# Side-chain replacements in a minibinder against a bacterial TPR-domain protein

The target is a Zetaproteobacteria protein annotated as an ancillary SecYEG translocon subunit/cell division coordinator CpoB TPR domain-containing protein. Its binding site spans several helices and adjoining loops, with nonpolar, polar and charged side chains.

Target sequence: MKKHEQASPNLTPNEMSASELEELKRDMRSAQIAAWIEQHRQRLLIGGVVLALALVAGGYWQQQARERAAAASLMYTQALQQRDSTKRQDMLRKLVEAFPSSPQAAMAQMQLAALDDAHLEQHLQAVIAHDKSMDMWRWQARLDLADWYRLHGRKNDARALLQERMGKAYEQRRHYLLALLAEDVKERSEHLQKAQAAESYDNELKREIERLLAGEGRKS

Starting binder sequence: MKIKATKIEPEYENTDAYLVETDSGKKFEIEIFPGPNYLEPVKSSGSLKDVLEVLDKLREEIK

Co-folded model of the target and the binder:
């Protein structure tokens, strides 16, 4: 049987061993971290709540955008199933009114231009101006509107639509229309030659260009 | 109008692409984007009415 002697922890820091000093430094570092967390607890909780609300708000807006896109797509698909011209036009107009910023609204204006001759200019201008129109839709609209302007004696408006280069599938018709709008024989011939050189997606147009070029040859 | 549609390699993911030729010698390249972003971009310089008639006939053929 042996009695323990109670150790007295009465040393100051500058009399401590290296091992005791390292343990104290580690304990102070842990306490500093805990104090920092406790001191900023409310800010950390507020920051966490704000982040969670931002994620929920972002998720809600993304879901709303998906639902609007699906609704526009469904309405567009339903309009395409209508065989009656009046019903198809009515549904397409309702789509443009309900989803004006959707890409389906731009395509609806394309269809309305073909169905509603009385407002063709307005419909095609809407396609050209729409920020969700694909380039090929804008090119198609520019070509058809330019031809409409040409047939209605609005040559300057037609030329303005045809100045900027288009995709390769659209260049033959662009140059053909510029030839029909040409102010002199040299300009007309240059555009007909460019139309002939362009990739052809329309054999009837290709034949017409060749016919017009053959007529110019007889003059020389 | 009669058409002949041939399935081609699409440019976009998750689409079906078709080369459509008419009996008048017009060519159209059409991609169909299904689902919530349904669109039918068309690559061709035909008139607007030609484009829309071809789309109607393609939809009937692949139905």
């Amino acid at each position: 049987m042996k009695k323990h002697e109670q150790a007295s922890p009465n040393l100051t820091p500058n009399e401590m061993s290296a091992s005791e000093l390292e343990e104290l430094k580690r304990d102070m570092r842990s306490a500093q971290i805990a104090a920092w967390i406790e001191q900023h607890r409310q800010r950390l909780l507020i920051g966490g709540v704000v982040l969670a609300l931002a994620l929920v708000a972002g998720g809600y807006w993304q879901q709303q955008a998906r639902e609007r896109a699906a609704a526009a797509s469904l309405m567009y698909t339903q309009a395409l199933q209508q065989r009656d011209s009046t019903k198809r036009q009515d549904m397409l107009r309702k789509l443009v009114e309900a989803f004006p910023s959707s890409p389906q609204a731009a395509m609806a204006q394309m269809q309305l231009a073909a169905l509603d001759d009385a407002h063709l200019e307005q419909h095609l201008q809407a396609v050209i101006a729409h920020d969700k129109s694909m380039d090929m839709w804008r090119w198609q609209a520019r070509l058809d509107l330019a031809d409409w302007y040409r047939l209605h004696g609005r040559k300057n408006d037609a030329r303005a639509l045809l100045q900027e280069r288009m995709g390769k599938a659209y260049e033959q018709r662009r140059h053909y229309l510029l030839a029909l709008l040409a102010e002199d024989v040299k300009e007309r011939s240059e555009h007909l030659q460019k139309a002939q050189a362009a990739e052809s997606y329309d054999n009837e147009l290709k034949r017409e260009i060749e016919r017009l070029l053959a007529g110019e040859g007889r003059k020389s | 109008m009669k058409i002949k549609a041939t399935k081609i390699e699409p440019e976009y993911e998750n689409t079906d692409a078709y080369l459509v030729e008419t009996d008048s010698g017009k060519k159209f390249e059409i991609e169909i984007f299904p689902g919530p972003n349904y669109l039918e971009p068309v690559k061709s310089s035909g008139s607007l009415k030609d484009v829309l008639e071809v789309l109607d006939k393609l939809r009937e053929e692949i139905k």

All structures and binding outcomes here are computed, not measured. Residues cited with numbers up to 63 belong to the binder, and all higher numbers to the target.

Initially, the binder's third strand pairs with the target backbone at Tyr201 and Asn203, its fourth strand lies across Pro103, Met134, Met136 and Trp137, and its helix runs from Asp144 toward Arg83. Each mutant is made from, and compared with, the best design so far, called the working design.

## S45L

S45L is predicted to give a far looser binder than the starting design. The backbone of Ser45, in the loop preceding the binder's helix, hydrogen-bonds to that of the target's Ala169. Leucine loses this bond and only grazes Gln140 and Arg173, while the binder's Gly25 separates from Asn203. A bulkier side chain may displace the loop.

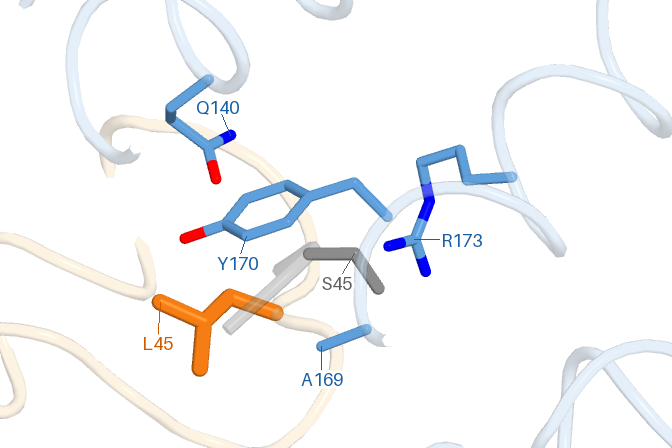
S45L, with the old side chain in gray, the new in orange, and the target's Gln140, Ala169, Tyr170 and Arg173 in blue. Each close-up shows one of several predicted models, with close polar atoms joined by dashes; the description keeps to bonds found in a majority of the models.

## L48F

For predicted binding, L48F is strongly detrimental. Leu48, in the binder's helix, rests against the target's Met110, Ala114 and Asp144. Phenylalanine keeps Met110 and the backbone hydrogen bond to Asp144, but otherwise shifts to Leu124, Gln140 and Ala141. The ring finds new neighbors, yet presumably fits this space less well.

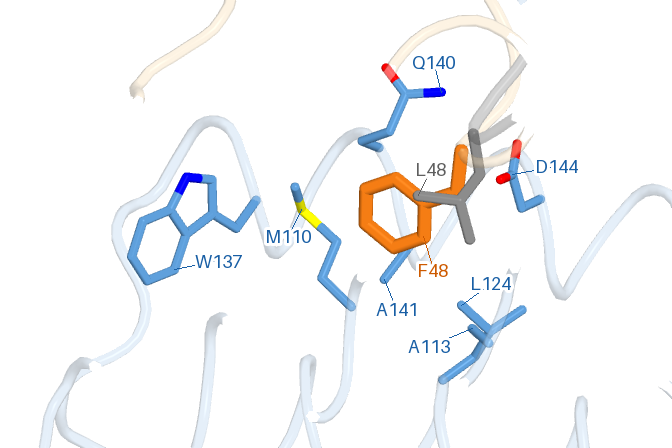
L48F among the target's Met110, Leu124, Gln140, Ala141 and Asp144.

## P36E

With P36E installed, the binder is predicted to be superior, and it becomes the working design. The loop residue Pro36 touches the target's Ala70, whereas glutamate has no persistent partner. Elsewhere, the binder's Val42, Val51 and Leu55 settle against Trp137 as Leu39 leaves it. The benefit may be indirect, with the loss of proline's constraint letting the binder reseat.

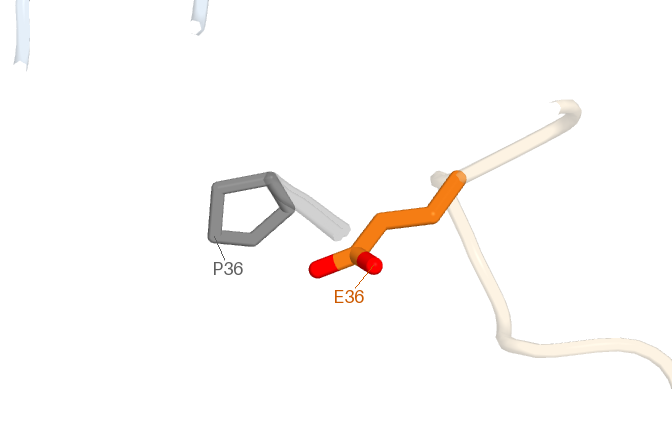
P36E, with the old binder superimposed on the new pose and no target residue near enough to draw.

## S44P

The S44P form is expected to grip the target less tightly. Ser44, in the loop before the helix, only brushes the target, and proline adds packing against Tyr170. However, the binder's Ser45 trades its hydrogen bond to the Ala169 backbone for one to Tyr201, and Leu48 leaves Ala114. Proline may impose an unsuitable loop shape.

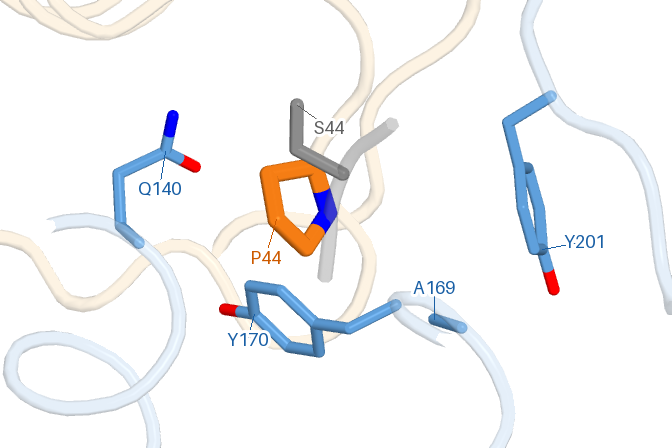
S44P beside the target's Gln140, Ala169, Tyr170 and Tyr201.

## S45D

The S45D mutant is predicted to bind worse. In the working design, Ser45 hydrogen-bonds to the target's Gln172 and the Ala169 backbone, and lies against Tyr201. Aspartate touches Tyr201 and Leu205 but makes neither bond, and the new packing around Trp137 disappears. A carboxylate is larger than a hydroxyl and cannot normally donate a hydrogen bond, which may explain the poor fit.

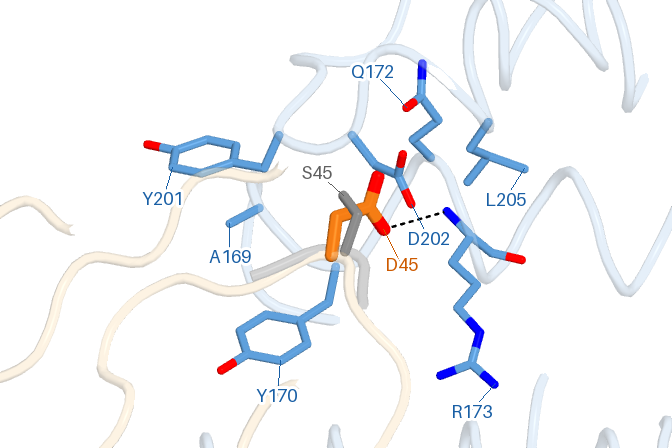
S45D near the target's Ala169, Gln172, Tyr201 and Leu205.

## Y38L+S45F

Y38L+S45F yields a much looser binder in the prediction. At loop position 38, leucine preserves tyrosine's contact with the target's Tyr76 and adds Gln104. Phe45 lies against Ala169 and Tyr201 without serine's hydrogen bonds, and the binder's Gly25 again parts from Asn203. The resemblance to S45L suggests crowding at position 45, although Y38L may contribute.

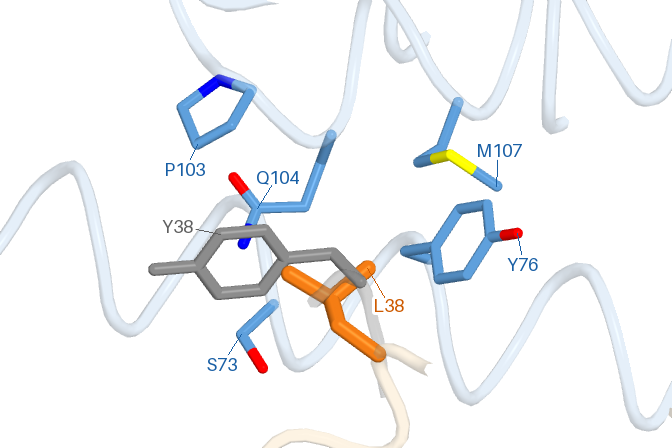
Y38L with the target's Ser73, Tyr76, Pro103, Gln104 and Met107.

## P41W+L55W

P41W+L55W is detrimental to modelled binding. Pro41, on the fourth strand, sits against the target's Met134 and Met136, while Leu55, in the helix, meets Trp137. Trp41 only skims Met136 and Tyr170, and Trp55 finds no lasting partner. One or both indoles may be too large to lie against this nonpolar patch.

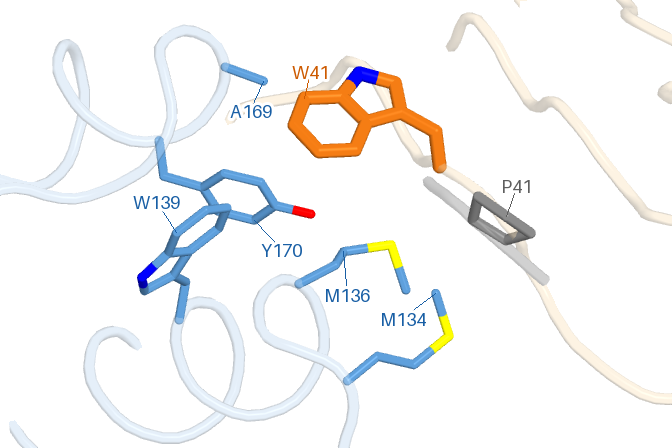
P41W near the target's Met134, Met136 and Tyr170.

## S44Q+K49F

With S44Q+K49F, the binder is expected to be inferior. Gln44 gains a hydrogen bond to the target's Gln140. In the helix, Phe49 retains lysine's contact with Ala114 but cannot form its salt bridge to Asp117. The binder's Ser45 also loses Ala169, and Val42 and Val51 leave Trp137. These losses appear to outweigh the new bond, though neither replacement can be singled out.

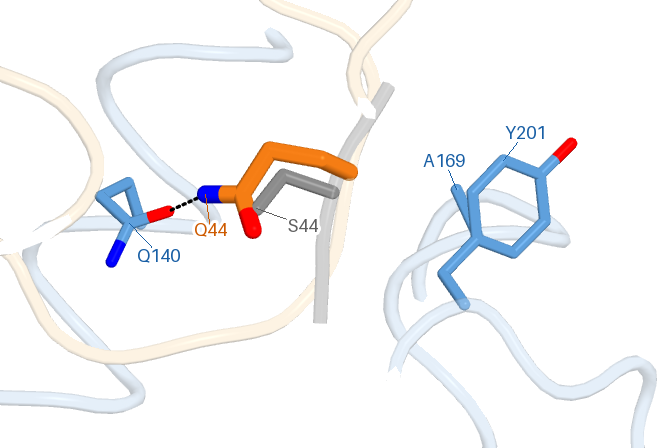
S44Q beside the target's Gln140, Ala169 and Tyr201.

## P41V+K49V

The P41V+K49V form is predicted to grip about as tightly as the working design, and is not carried forward. Val41 preserves proline's packing against the target's Met134 and Met136, which the binder's Tyr12 and Lys43 now join at Met136. Val49 gives up both Ala114 and the Asp117 salt bridge. That bridge therefore seems dispensable, unless the gains mask its loss.

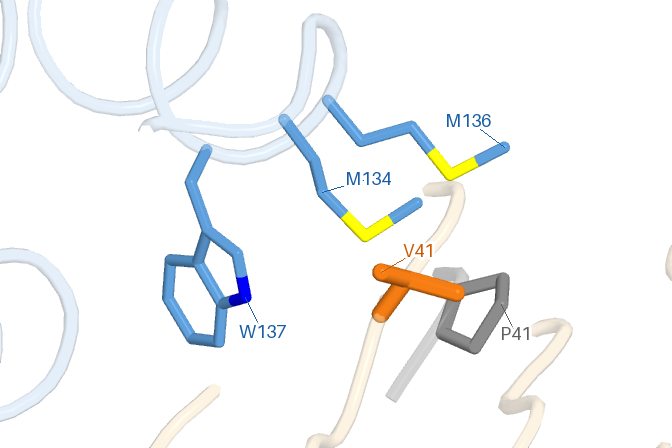
P41V with the target's Met134, Met136 and Trp137.

## S45H

The S45H mutant binds worse in the model. Histidine keeps the hydrogen bond to the target's Ala169 backbone and lies against Tyr201 and Asp202, but loses the bond to Gln172. Preserving the Ala169 bond is thus not enough. Leucine, aspartate, phenylalanine and histidine differ chemically but are all larger than serine, which suggests that size matters here.

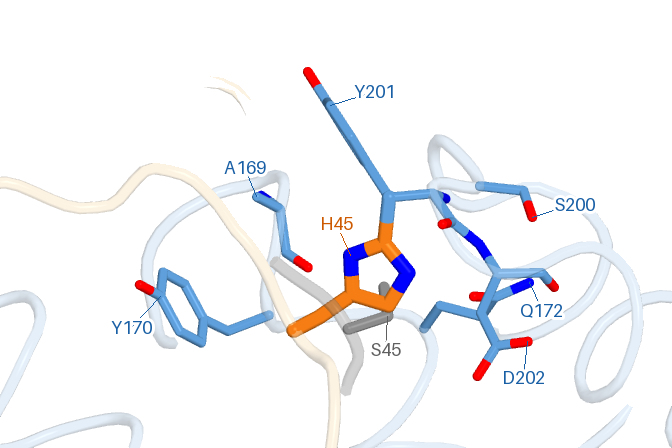
S45H among the target's Ala169, Gln172, Tyr201 and Asp202.

## L48K

L48K produces a binder predicted to be far looser. Lysine keeps the target's Ala113, Ala114 and Asp144 and reaches Leu120, but leaves Met110 and Gln140. No salt bridge forms with Asp144, and the binder's Ser45 loses its bond to Ala169. An unpaired charge probably suits these largely nonpolar surroundings poorly.

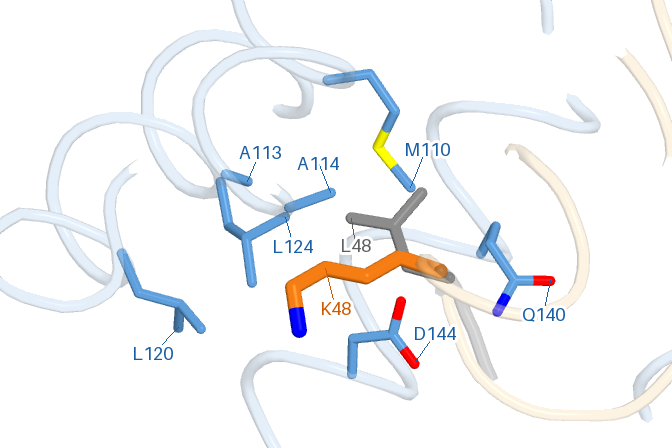
L48K among the target's Met110, Ala113, Ala114, Leu120 and Asp144.

## K26A+S44I

For computed binding, K26A+S44I is highly detrimental. Lys26, on the third strand, forms salt bridges with the target's Asp202 and Glu204, which alanine cannot do. Ile44 remains as marginal a contact as serine. The binder's Gly25 and Lys27 lose their backbone pairing with Asn203 and Tyr201, suggesting that lysine helps hold the strand in place, although S44I may share responsibility.

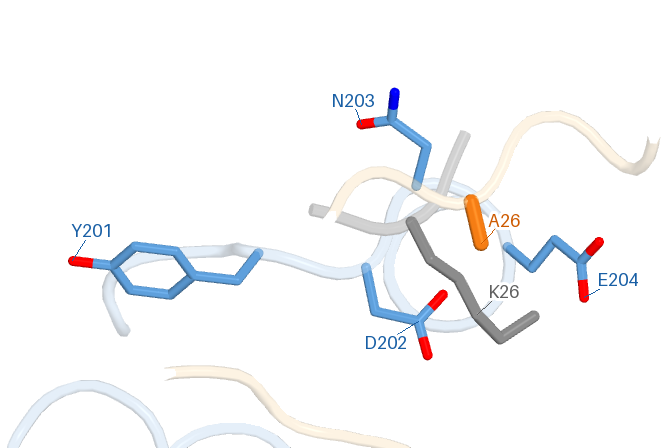
K26A beside the target's Tyr201, Asp202, Asn203 and Glu204.

## K26V

With K26V alone, the predicted binder is inferior. Valine still touches the target's Asp202 and the strand pairing survives, but the salt bridges are gone. The binder's Ser45 and Leu48 also lose Ala169 and Ala114, respectively. This isolated replacement supports a preference for positive charge opposite the acidic target residues.

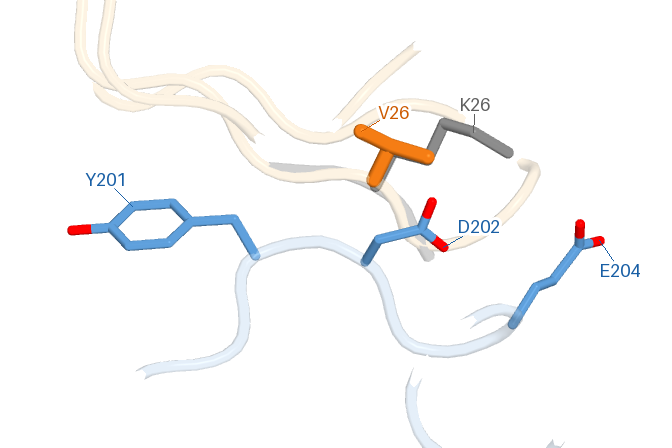
K26V beside the target's Tyr201, Asp202 and Glu204.

## L39Q+P41L

The L39Q+P41L form is predicted to grip more tightly and becomes the working design. On the fourth strand, position 39 moves from the target's Met134 to Pro103 and Met107. Leu41 covers Met134, while the binder's Tyr12 takes over Met136. The backbones of Gly35 and Tyr38 gain hydrogen bonds to Ser73 and Gln104, although Lys26 loses its Asp202 salt bridge. The pair may distribute packing better, but their separate contributions are unknown.

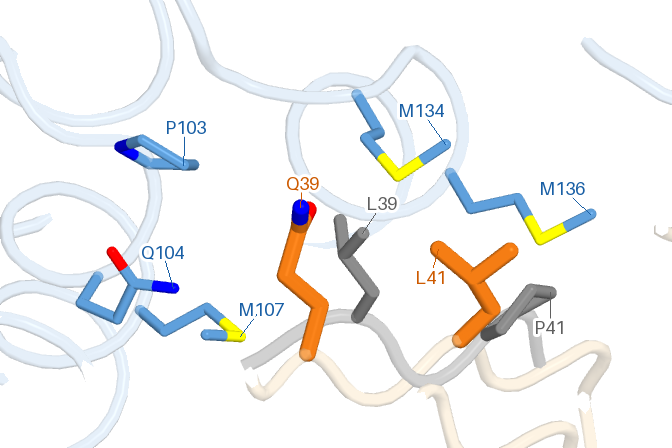
L39Q+P41L with the target's Pro103, Gln104, Met107, Met134 and Met136.

## Q39F

The Q39F mutant is expected to bind worse. Phenylalanine keeps the target's Met107 but exchanges Pro103 for Met134, the partner of the earlier leucine. Greater hydrophobicity is evidently not sufficient here, and the slender glutamine may fit better beside Pro103.

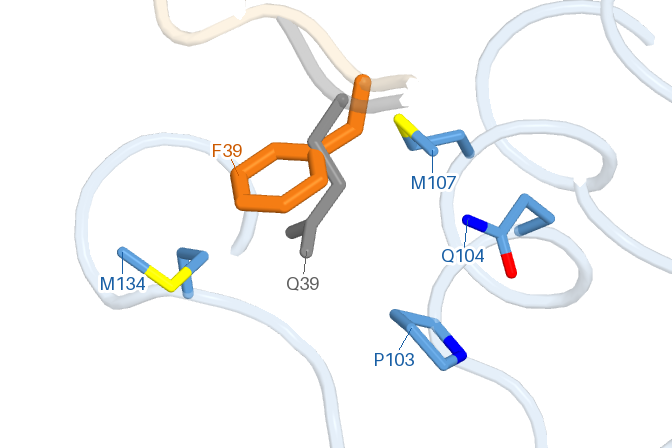
Q39F among the target's Pro103, Gln104, Met107 and Met134.

## E29F+G46S

E29F+G46S gives a tighter binder in the prediction, and both replacements enter the working design. On the third strand, Phe29 lies against the target's Tyr201 without glutamate's hydrogen bond. In the loop, Ser46 keeps glycine's backbone bond to Gln140, loses that to Arg173 and adds a hydrogen bond to Asp202. The binder's Lys26 gains a salt bridge with Glu204, while Ser45 releases Gln172. Aromatic packing, the new hydroxyl or both could explain the improvement.

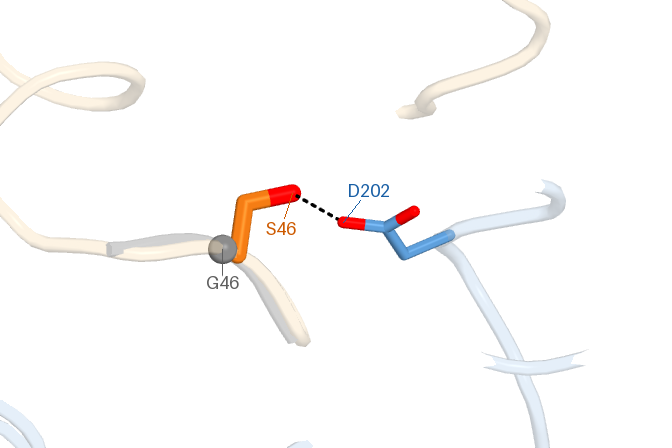
G46S beside the target's Asp202.

## Q39F+L48I

Q39F+L48I is severely detrimental to predicted binding. Phe39 retains only the target's Met107, and Ile48 keeps Met110 and Asp144 but loses Gln140. The binder's Gly35 and Asn37 lose hydrogen bonds to Ser73 and Gln104. Q39F alone cost less in the preceding working design, so isoleucine, which branches closer to the backbone than leucine, may add a penalty.

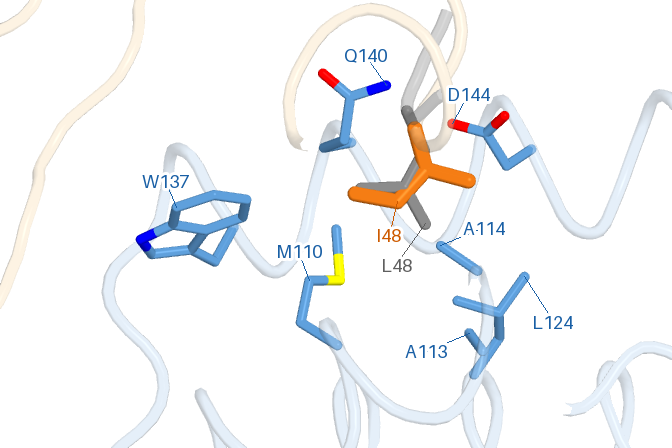
L48I among the target's Met110, Ala114, Gln140 and Asp144.

## E40H+L41I

With E40H+L41I, the binder is modelled as inferior. On the fourth strand, His40 keeps glutamate's backbone hydrogen bond to the target's Trp137, while position 41 shifts from Met134 to Met136. The binder's Lys26 loses Glu204 and Gly35 loses Ser73, though Asn37 and Tyr38 gain contacts. Uncovering Met134 may matter, but the contacts do not identify a single cause.

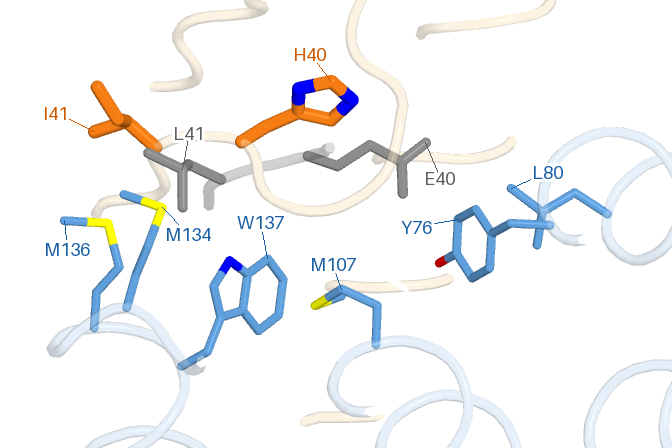
E40H+L41I near the target's Met107, Met134, Met136 and Trp137.

## The resulting design

The best design carries E29F+P36E+L39Q+P41L+G46S. It is predicted to bind far better than the starting design, with a confidently modelled interface.

Final binder sequence: MKIKATKIEPEYENTDAYLVETDSGKKFFIEIFPGENYQELVKSSSSLKDVLEVLDKLREEIK

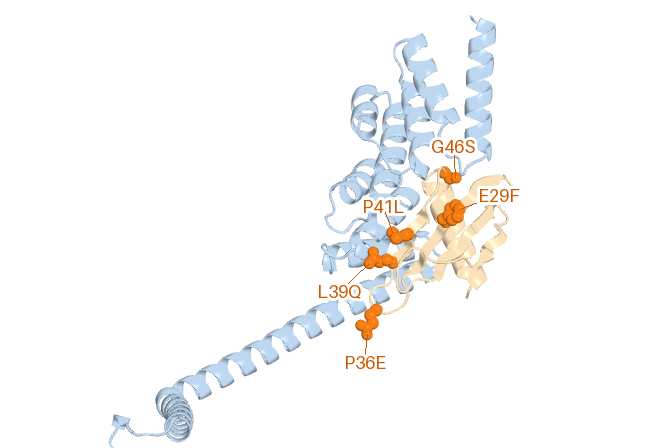
The final complex, with the target in pale blue, the binder in pale orange and side chains that differ from the start as orange spheres.

## What the target asks of a binder

The predictions favor a binder whose third strand pairs, through Gly25 and Lys27, with the target's Asn203 and Tyr201, and presents lysine at position 26 to the acidic Asp202 and Glu204. They favor a small hydroxyl side chain at position 45, bonded to the Ala169 backbone, and leucine at position 48 against Met110, with its backbone bonded to Asp144.

The best model also covers the target's Trp137 with the moderately sized aliphatic side chains of Val42, Val51 and Leu55, and anchors Tyr38 against Tyr76. Glutamate is preferred to proline at position 36, and glutamine to phenylalanine at 39. Leu41 is supported only together with Gln39, and Phe29 only together with Ser46.

The predictions disfavor enlarging position 45, placing a ring or positive charge at 48, removing the charge at 26, introducing proline at 44, and placing tryptophans at both 41 and 55. A new local contact often accompanies losses elsewhere, so each replacement is best judged across the whole interface.